# An antibody Fv against a DUF433 protein

The target is a bacterial DUF433 domain-containing protein, possibly just one domain of it.

Target sequence: MTEFPRITRDPAGMAGKACIRGKRVTVAMILGDLGEGVGIDELLAAYPYLKREDVLEALRCAAWMAQEREIALEPAA

The site spans helices and neighboring loops, mixing charged and nonpolar side chains. The binder is an antibody Fv.

Starting design: VH: QVQLVQSGAEVKKPGSSVKVSCKASGYTFIHIFIHWVRQAPGQGLEWIGYINLYDGDAEYNQKFKDKATITADESTNTAYMELSSLRSEDTAVYYCARLANALGYWGQGTLVTVSS VL: DIQMTQSPSTLSASVGDRVTITCSASSSVDYVHWYQQKPGKAPKLLIYTTSNLQSGVPARFSGSGSGTEFTLTISSLQPDDFATYYCHQNDSDTSTFGQGTKVEVK

Binder residues carry H: (heavy chain) or L: (light chain), target residues have no prefix, and numbering is sequential along each chain. All structures and outcomes here are computed predictions, unverified by measurement. Each mutant is built on the best design so far, and its changes are kept only if it comes out ahead.

## H:F29Y, H:A100W and L:N52R

With H:F29Y, H:A100W and L:N52R, the starting design is predicted to remain the better binder. Originally, H:Phe29 rests against Val38, H:Ala100 against Ala45, and L:Asn52 hydrogen-bonds to Asp41. All three replacements are larger and may crowd the interface, but the mutant cannot be placed reliably.

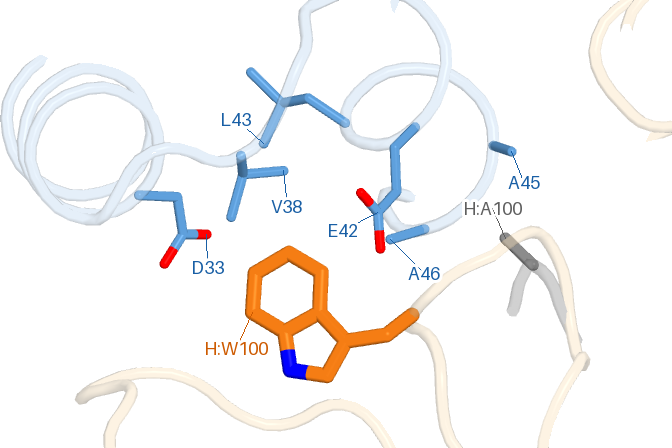
H:A100W overlaid on the earlier pose near Glu42, Ala45 and Ala46, with the old side chain gray, the new one orange and target residues blue. These views use one predicted model apiece and draw its polar contacts as dashes; the text counts only contacts that most of the models share.

## H:F29R and L:T49Q

Relative to the starting design, the mutant with H:F29R and L:T49Q is expected to bind about equally well. In CDR-H1, H:Arg29 trades contact with Val38 for a hydrogen bond to the Glu36 backbone. In CDR-L2, L:Gln49 loses threonine's bond to the Asp41 backbone and only grazes Leu44. Gains and losses may cancel.

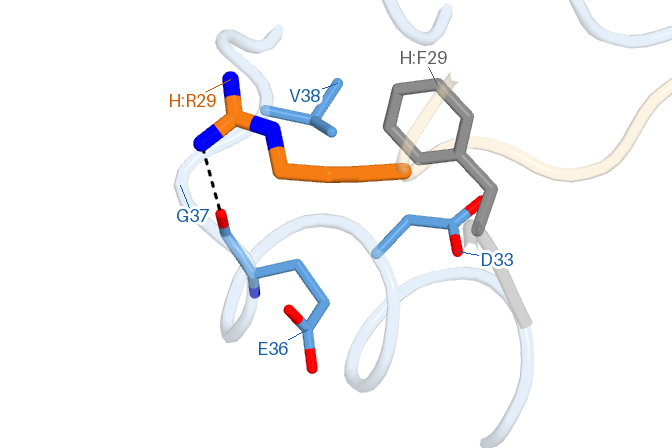
H:F29R near Asp33, Glu36 and Val38.

## H:D55M, L:D30F and L:H33T

Carrying H:D55M, L:D30F and L:H33T, the binder is predicted to interact more weakly. The original residues supply a salt bridge to Arg24, another to Lys51, and contact with Ala45, respectively. No dependable pose emerges, but removing two acids that face basic residues is a plausible cost.

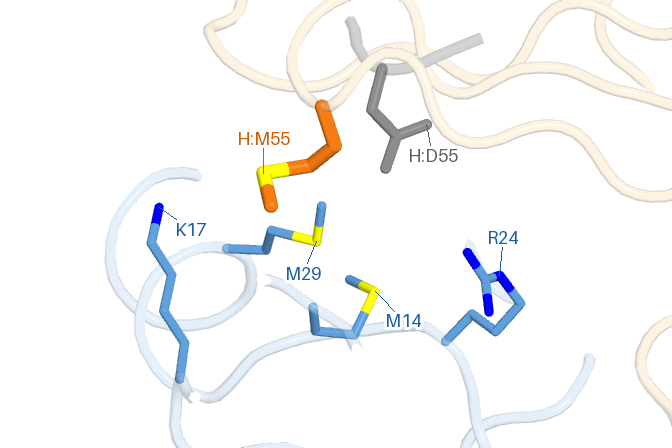
H:D55M near Met14, Arg24 and Met29.

## H:L103G and L:Y31E

The predicted effect of H:L103G and L:Y31E is strongly favorable, and both are kept. In CDR-L1, L:Tyr31 hydrogen-bonds to the backbone of Leu44 and Leu50, whereas L:Glu31 forms a salt bridge with Lys51, taking over from L:Asp30. In CDR-H3, H:Leu103 has no stable contact, and glycine brushes Ala45. The pose shifts, so charge pairing and reduced bulk may both help the binder settle differently.

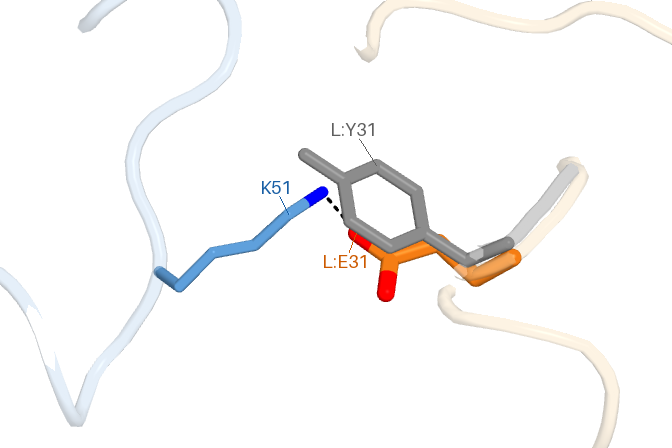
L:Y31E beside Lys51, with the old binder overlaid on the new pose.

## H:F29S, H:H35Q and L:N90D

With H:F29S, H:H35Q and L:N90D, the mutant is predicted to outperform the best design so far, and all three are kept. In CDR-L3, L:Asp90 turns faint contacts into packing against Tyr49 and a salt bridge with Lys51, which plausibly suits a second acid. H:Ser29 gives up phenylalanine's broad contacts, while neighboring H:Ile30 gains Asp33. H:Gln35, like histidine, only skims Pro48.

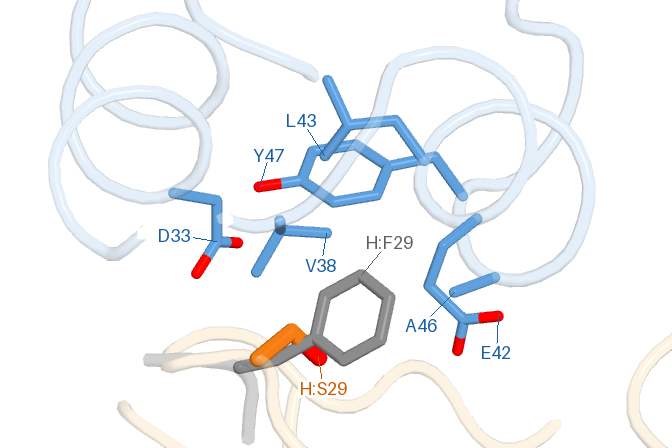
H:F29S near Asp33, Val38, Glu42 and Tyr47.

## H:F33I and H:R98V

Relative to the best design so far, the mutant with H:F33I and H:R98V is expected to bind far worse. In CDR-H1, H:Phe33 lies against Val25, Tyr47 and Pro48. In CDR-H3, H:Arg98 pairs with Glu42 and contacts Ala45 and Ala46. The mutant's pose is uncertain, and losing either the ring or the charge could be responsible.

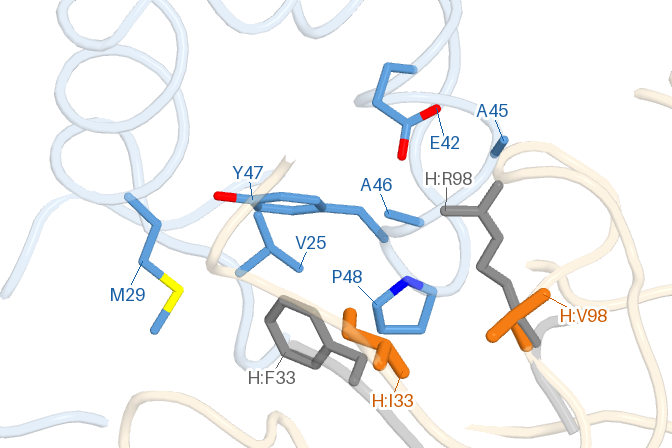
H:F33I and H:R98V overlaid on the earlier pose near Val25, Glu42, Tyr47 and Pro48.

## H:I30L and H:F33G

Carrying H:I30L and H:F33G, the binder forms a much weaker predicted interaction. H:Ile30 contacts Asp33 and Glu36, with a backbone hydrogen bond to the former; in the shifted pose, leucine merely grazes Glu42. H:Gly33 only brushes Ala45, having no side chain to cover the ring's nonpolar patch.

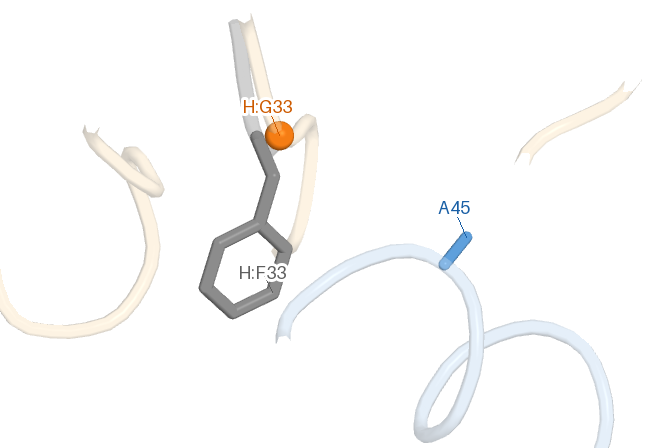
H:F33G near Ala45, with the old binder overlaid on the new pose.

## H:N52K and L:D90Y

The computed effect of H:N52K and L:D90Y is strongly unfavorable. In CDR-H2, H:Lys52 contacts Met29 more fully than asparagine and hydrogen-bonds to the Arg24 backbone. L:Tyr90 lies against Pro48 and Tyr49 but forfeits the Lys51 salt bridge, and the pose moves. The new contacts apparently cannot offset a more positive binder facing basic residues.

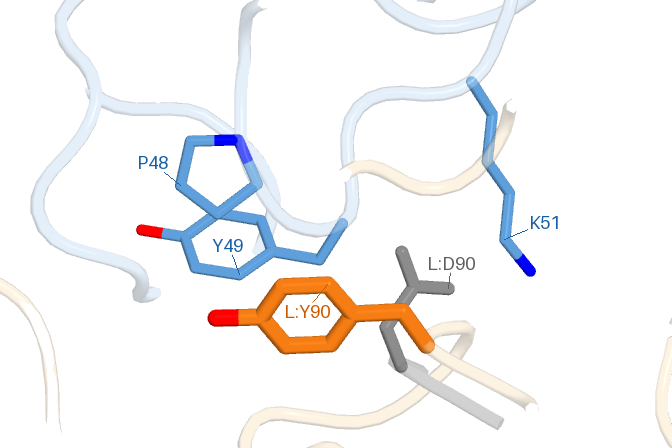
L:D90Y near Pro48, Tyr49 and Lys51.

## H:S29F and H:I32A

With H:S29F and H:I32A, the best design so far is predicted to stay far ahead. H:Ser29 lightly touches Asp33 and Val38, H:Ile32 has no lasting target contact, and the mutant has no trustworthy pose. Contacts do not explain this result. Phenylalanine is tolerated in earlier designs, so H:Ile32 may be supporting the loop.

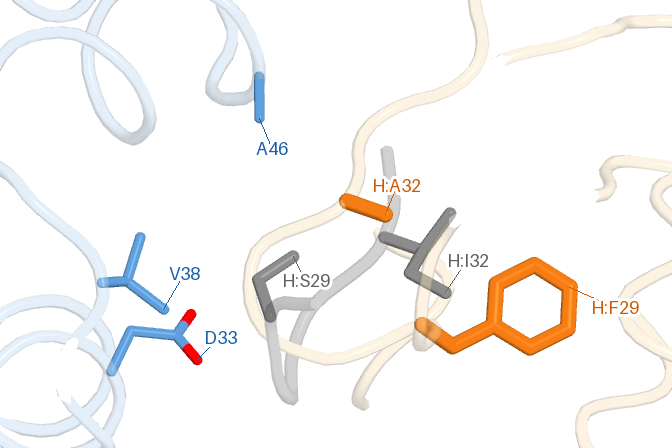
H:S29F and H:I32A overlaid on the earlier pose near Asp33, Val38 and Ala46.

## H:S29L and H:R98K

Relative to the best design so far, the mutant with H:S29L and H:R98K is expected to bind worse. H:Leu29 reaches more of the target than serine, including Ala46 and Tyr47. However, H:Lys98 keeps only Ala46, losing the Glu42 salt bridge, and H:Asn101 loses Leu44. Preserving a charge need not preserve its pairing.

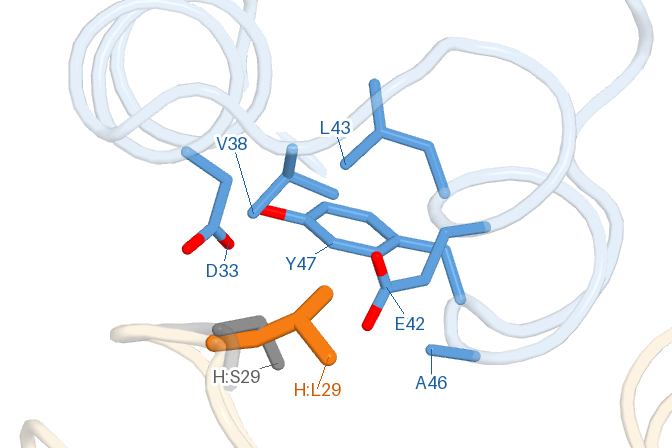
H:S29L near Asp33, Val38, Ala46 and Tyr47.

## H:N52K and L:E31G

Carrying H:N52K and L:E31G, the binder is predicted to interact far more weakly. H:Lys52 again reaches Met29 and the Arg24 backbone, but sits near that arginine's positive charge. L:Gly31 loses the Lys51 salt bridge. Both H:N52K mutants also remove an acid facing Lys51, so the lysine's own cost is unresolved.

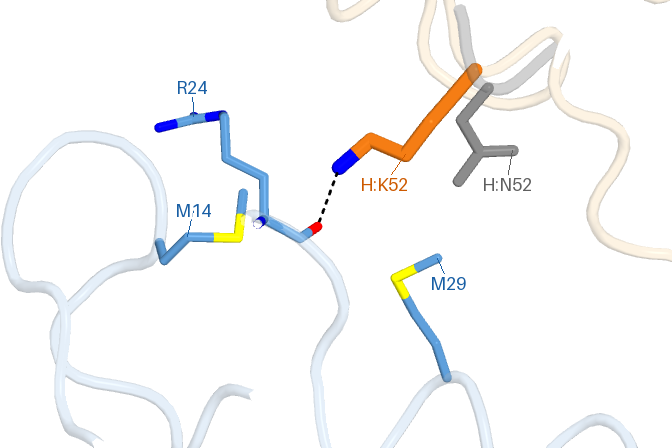
H:N52K near Met14, Arg24 and Met29.

## H:F33S and H:R98K

The modelled effect of H:F33S and H:R98K is strongly unfavorable, and the pose is unresolved. Small, polar serine replaces the ring against Val25, Tyr47 and Pro48, while lysine replaces the arginine paired with Glu42. H:R98K does less harm alongside H:S29L, hinting that the ring matters.

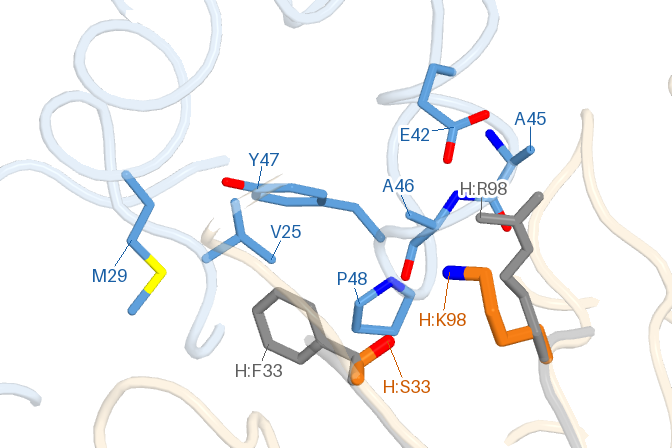
H:F33S and H:R98K overlaid on the earlier pose near Val25, Glu42, Tyr47 and Pro48.

## H:H31K, H:F33R and H:N101W

With H:H31K, H:F33R and H:N101W, the best design so far remains much the better predicted binder. H:His31 contacts Met29, Asp33 and Tyr47, and H:Asn101 hydrogen-bonds to the Leu44 backbone. The mutant cannot be positioned with confidence. Arginine may suit the nonpolar patch of H:Phe33 poorly, and tryptophan may crowd Leu44.

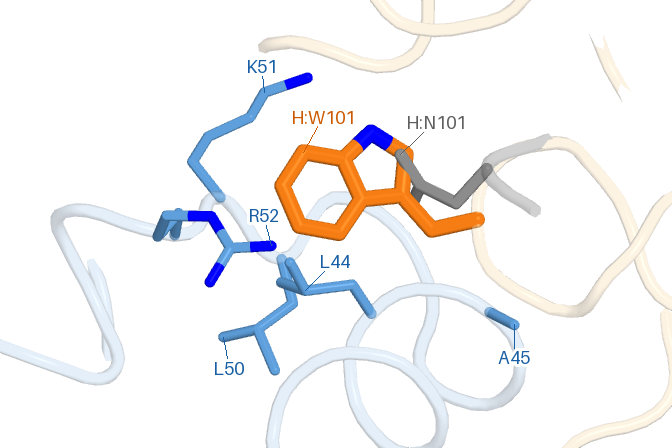
H:N101W overlaid on the earlier pose near Leu44, Ala45 and Leu50.

## H:T28Y and H:Y50L

Relative to the best design so far, the mutant with H:T28Y and H:Y50L is expected to bind far worse. H:Tyr28 adds a faint touch of Glu42 to threonine's light contact with Val38. H:Leu50 meets Pro48, just as tyrosine does. These similar contacts leave the drop unexplained.

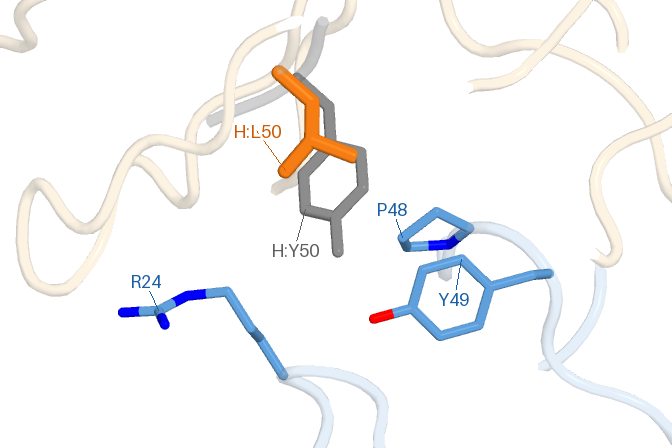
H:Y50L near Arg24, Pro48 and Tyr49.

## H:F33W and H:L99W

Carrying H:F33W and H:L99W, the binder forms a stronger predicted interaction, and both are kept. H:Trp33 retains Val25, Tyr47 and Pro48 and adds Met29. Where H:Leu99 only grazes Ala45, tryptophan lies against Pro48 and Tyr49. H:Asn101 also gains backbone hydrogen bonds to Ala45 and Tyr47. Broad rings plausibly suit this proline and its aromatic neighbors, though neither change is tested alone.

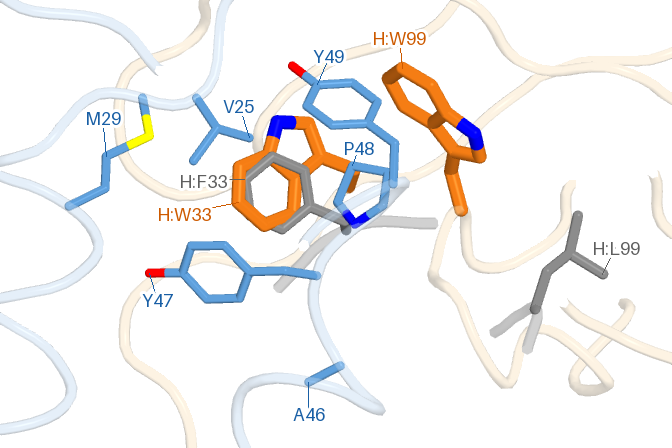
H:F33W and H:L99W near Val25, Met29, Tyr47, Pro48 and Tyr49.

## H:I30H, H:E59Q and H:N101H

The predicted effect of H:I30H, H:E59Q and H:N101H is strongly unfavorable. H:His30 keeps its backbone bond to Asp33 but loses packing there. Neutral H:Gln59 still touches Arg24, without the salt bridge. H:His101 retains bonds to the Tyr47, Tyr49 and Leu50 backbone, but loses the Leu44 bond and the backbone-to-backbone pair. Asparagine's compact amide may fit this backbone better.

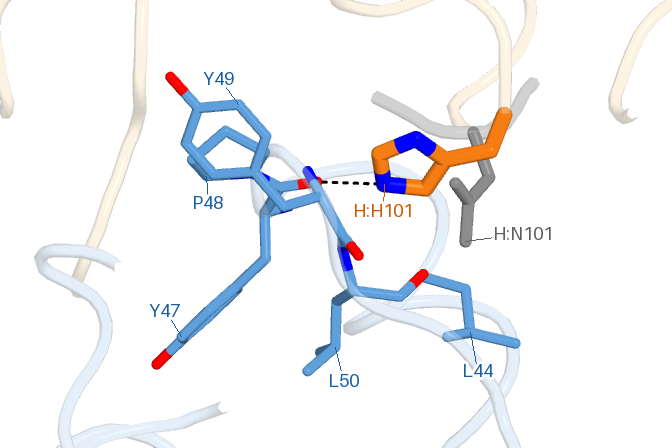
H:N101H near Leu44, Tyr47, Tyr49 and Leu50, with the old binder overlaid on the new pose.

## What this target wants

The best design overall carries H:F29S, H:F33W, H:H35Q, H:L99W, H:L103G, L:Y31E and L:N90D. It is predicted to bind far better than the start, with moderate confidence in its interface.

Final design: VH: QVQLVQSGAEVKKPGSSVKVSCKASGYTSIHIWIQWVRQAPGQGLEWIGYINLYDGDAEYNQKFKDKATITADESTNTAYMELSSLRSEDTAVYYCARWANAGGYWGQGTLVTVSS VL: DIQMTQSPSTLSASVGDRVTITCSASSSVDEVHWYQQKPGKAPKLLIYTTSNLQSGVPARFSGSGSGTEFTLTISSLQPDDFATYYCHQDDSDTSTFGQGTKVEVK

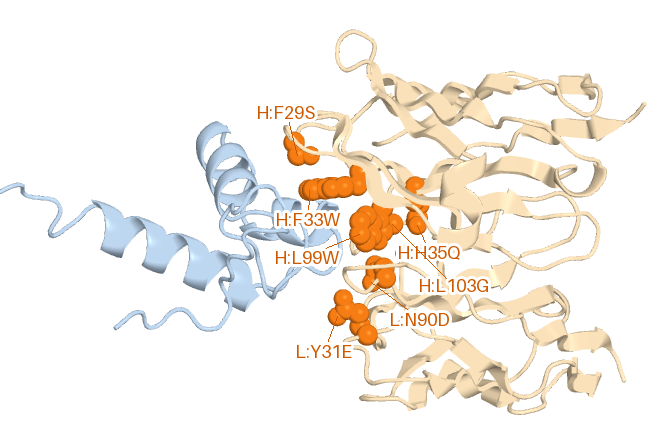
The final complex, with the target pale blue, the binder pale orange and side chains that differ from the start as orange spheres.

Because changes always come in groups, the role of each position is an inference. The predictions favor large aromatics at H:33 and H:99, covering Val25, Met29 and Tyr47 to Tyr49. They favor asparagine at H:101, bonding to the backbone between Leu44 and Leu50, while H:Ile30 and H:His31 hold Asp33 through their backbones.

They also favor acids facing the basic residues: H:Asp57 and H:Glu59 for Arg24, L:Glu31 for Lys51, L:Asp30 for Arg21 and L:Asp91 for Lys23. Small residues at H:29 and H:103, aspartate at L:90 and arginine at H:98 accompany the best results, although the last two no longer show salt bridges in the final pose.

The predictions disfavor removing the ring at H:33, enlarging H:101, stripping the acids that face Arg24 and Lys51, and trading a salt bridge for extra packing.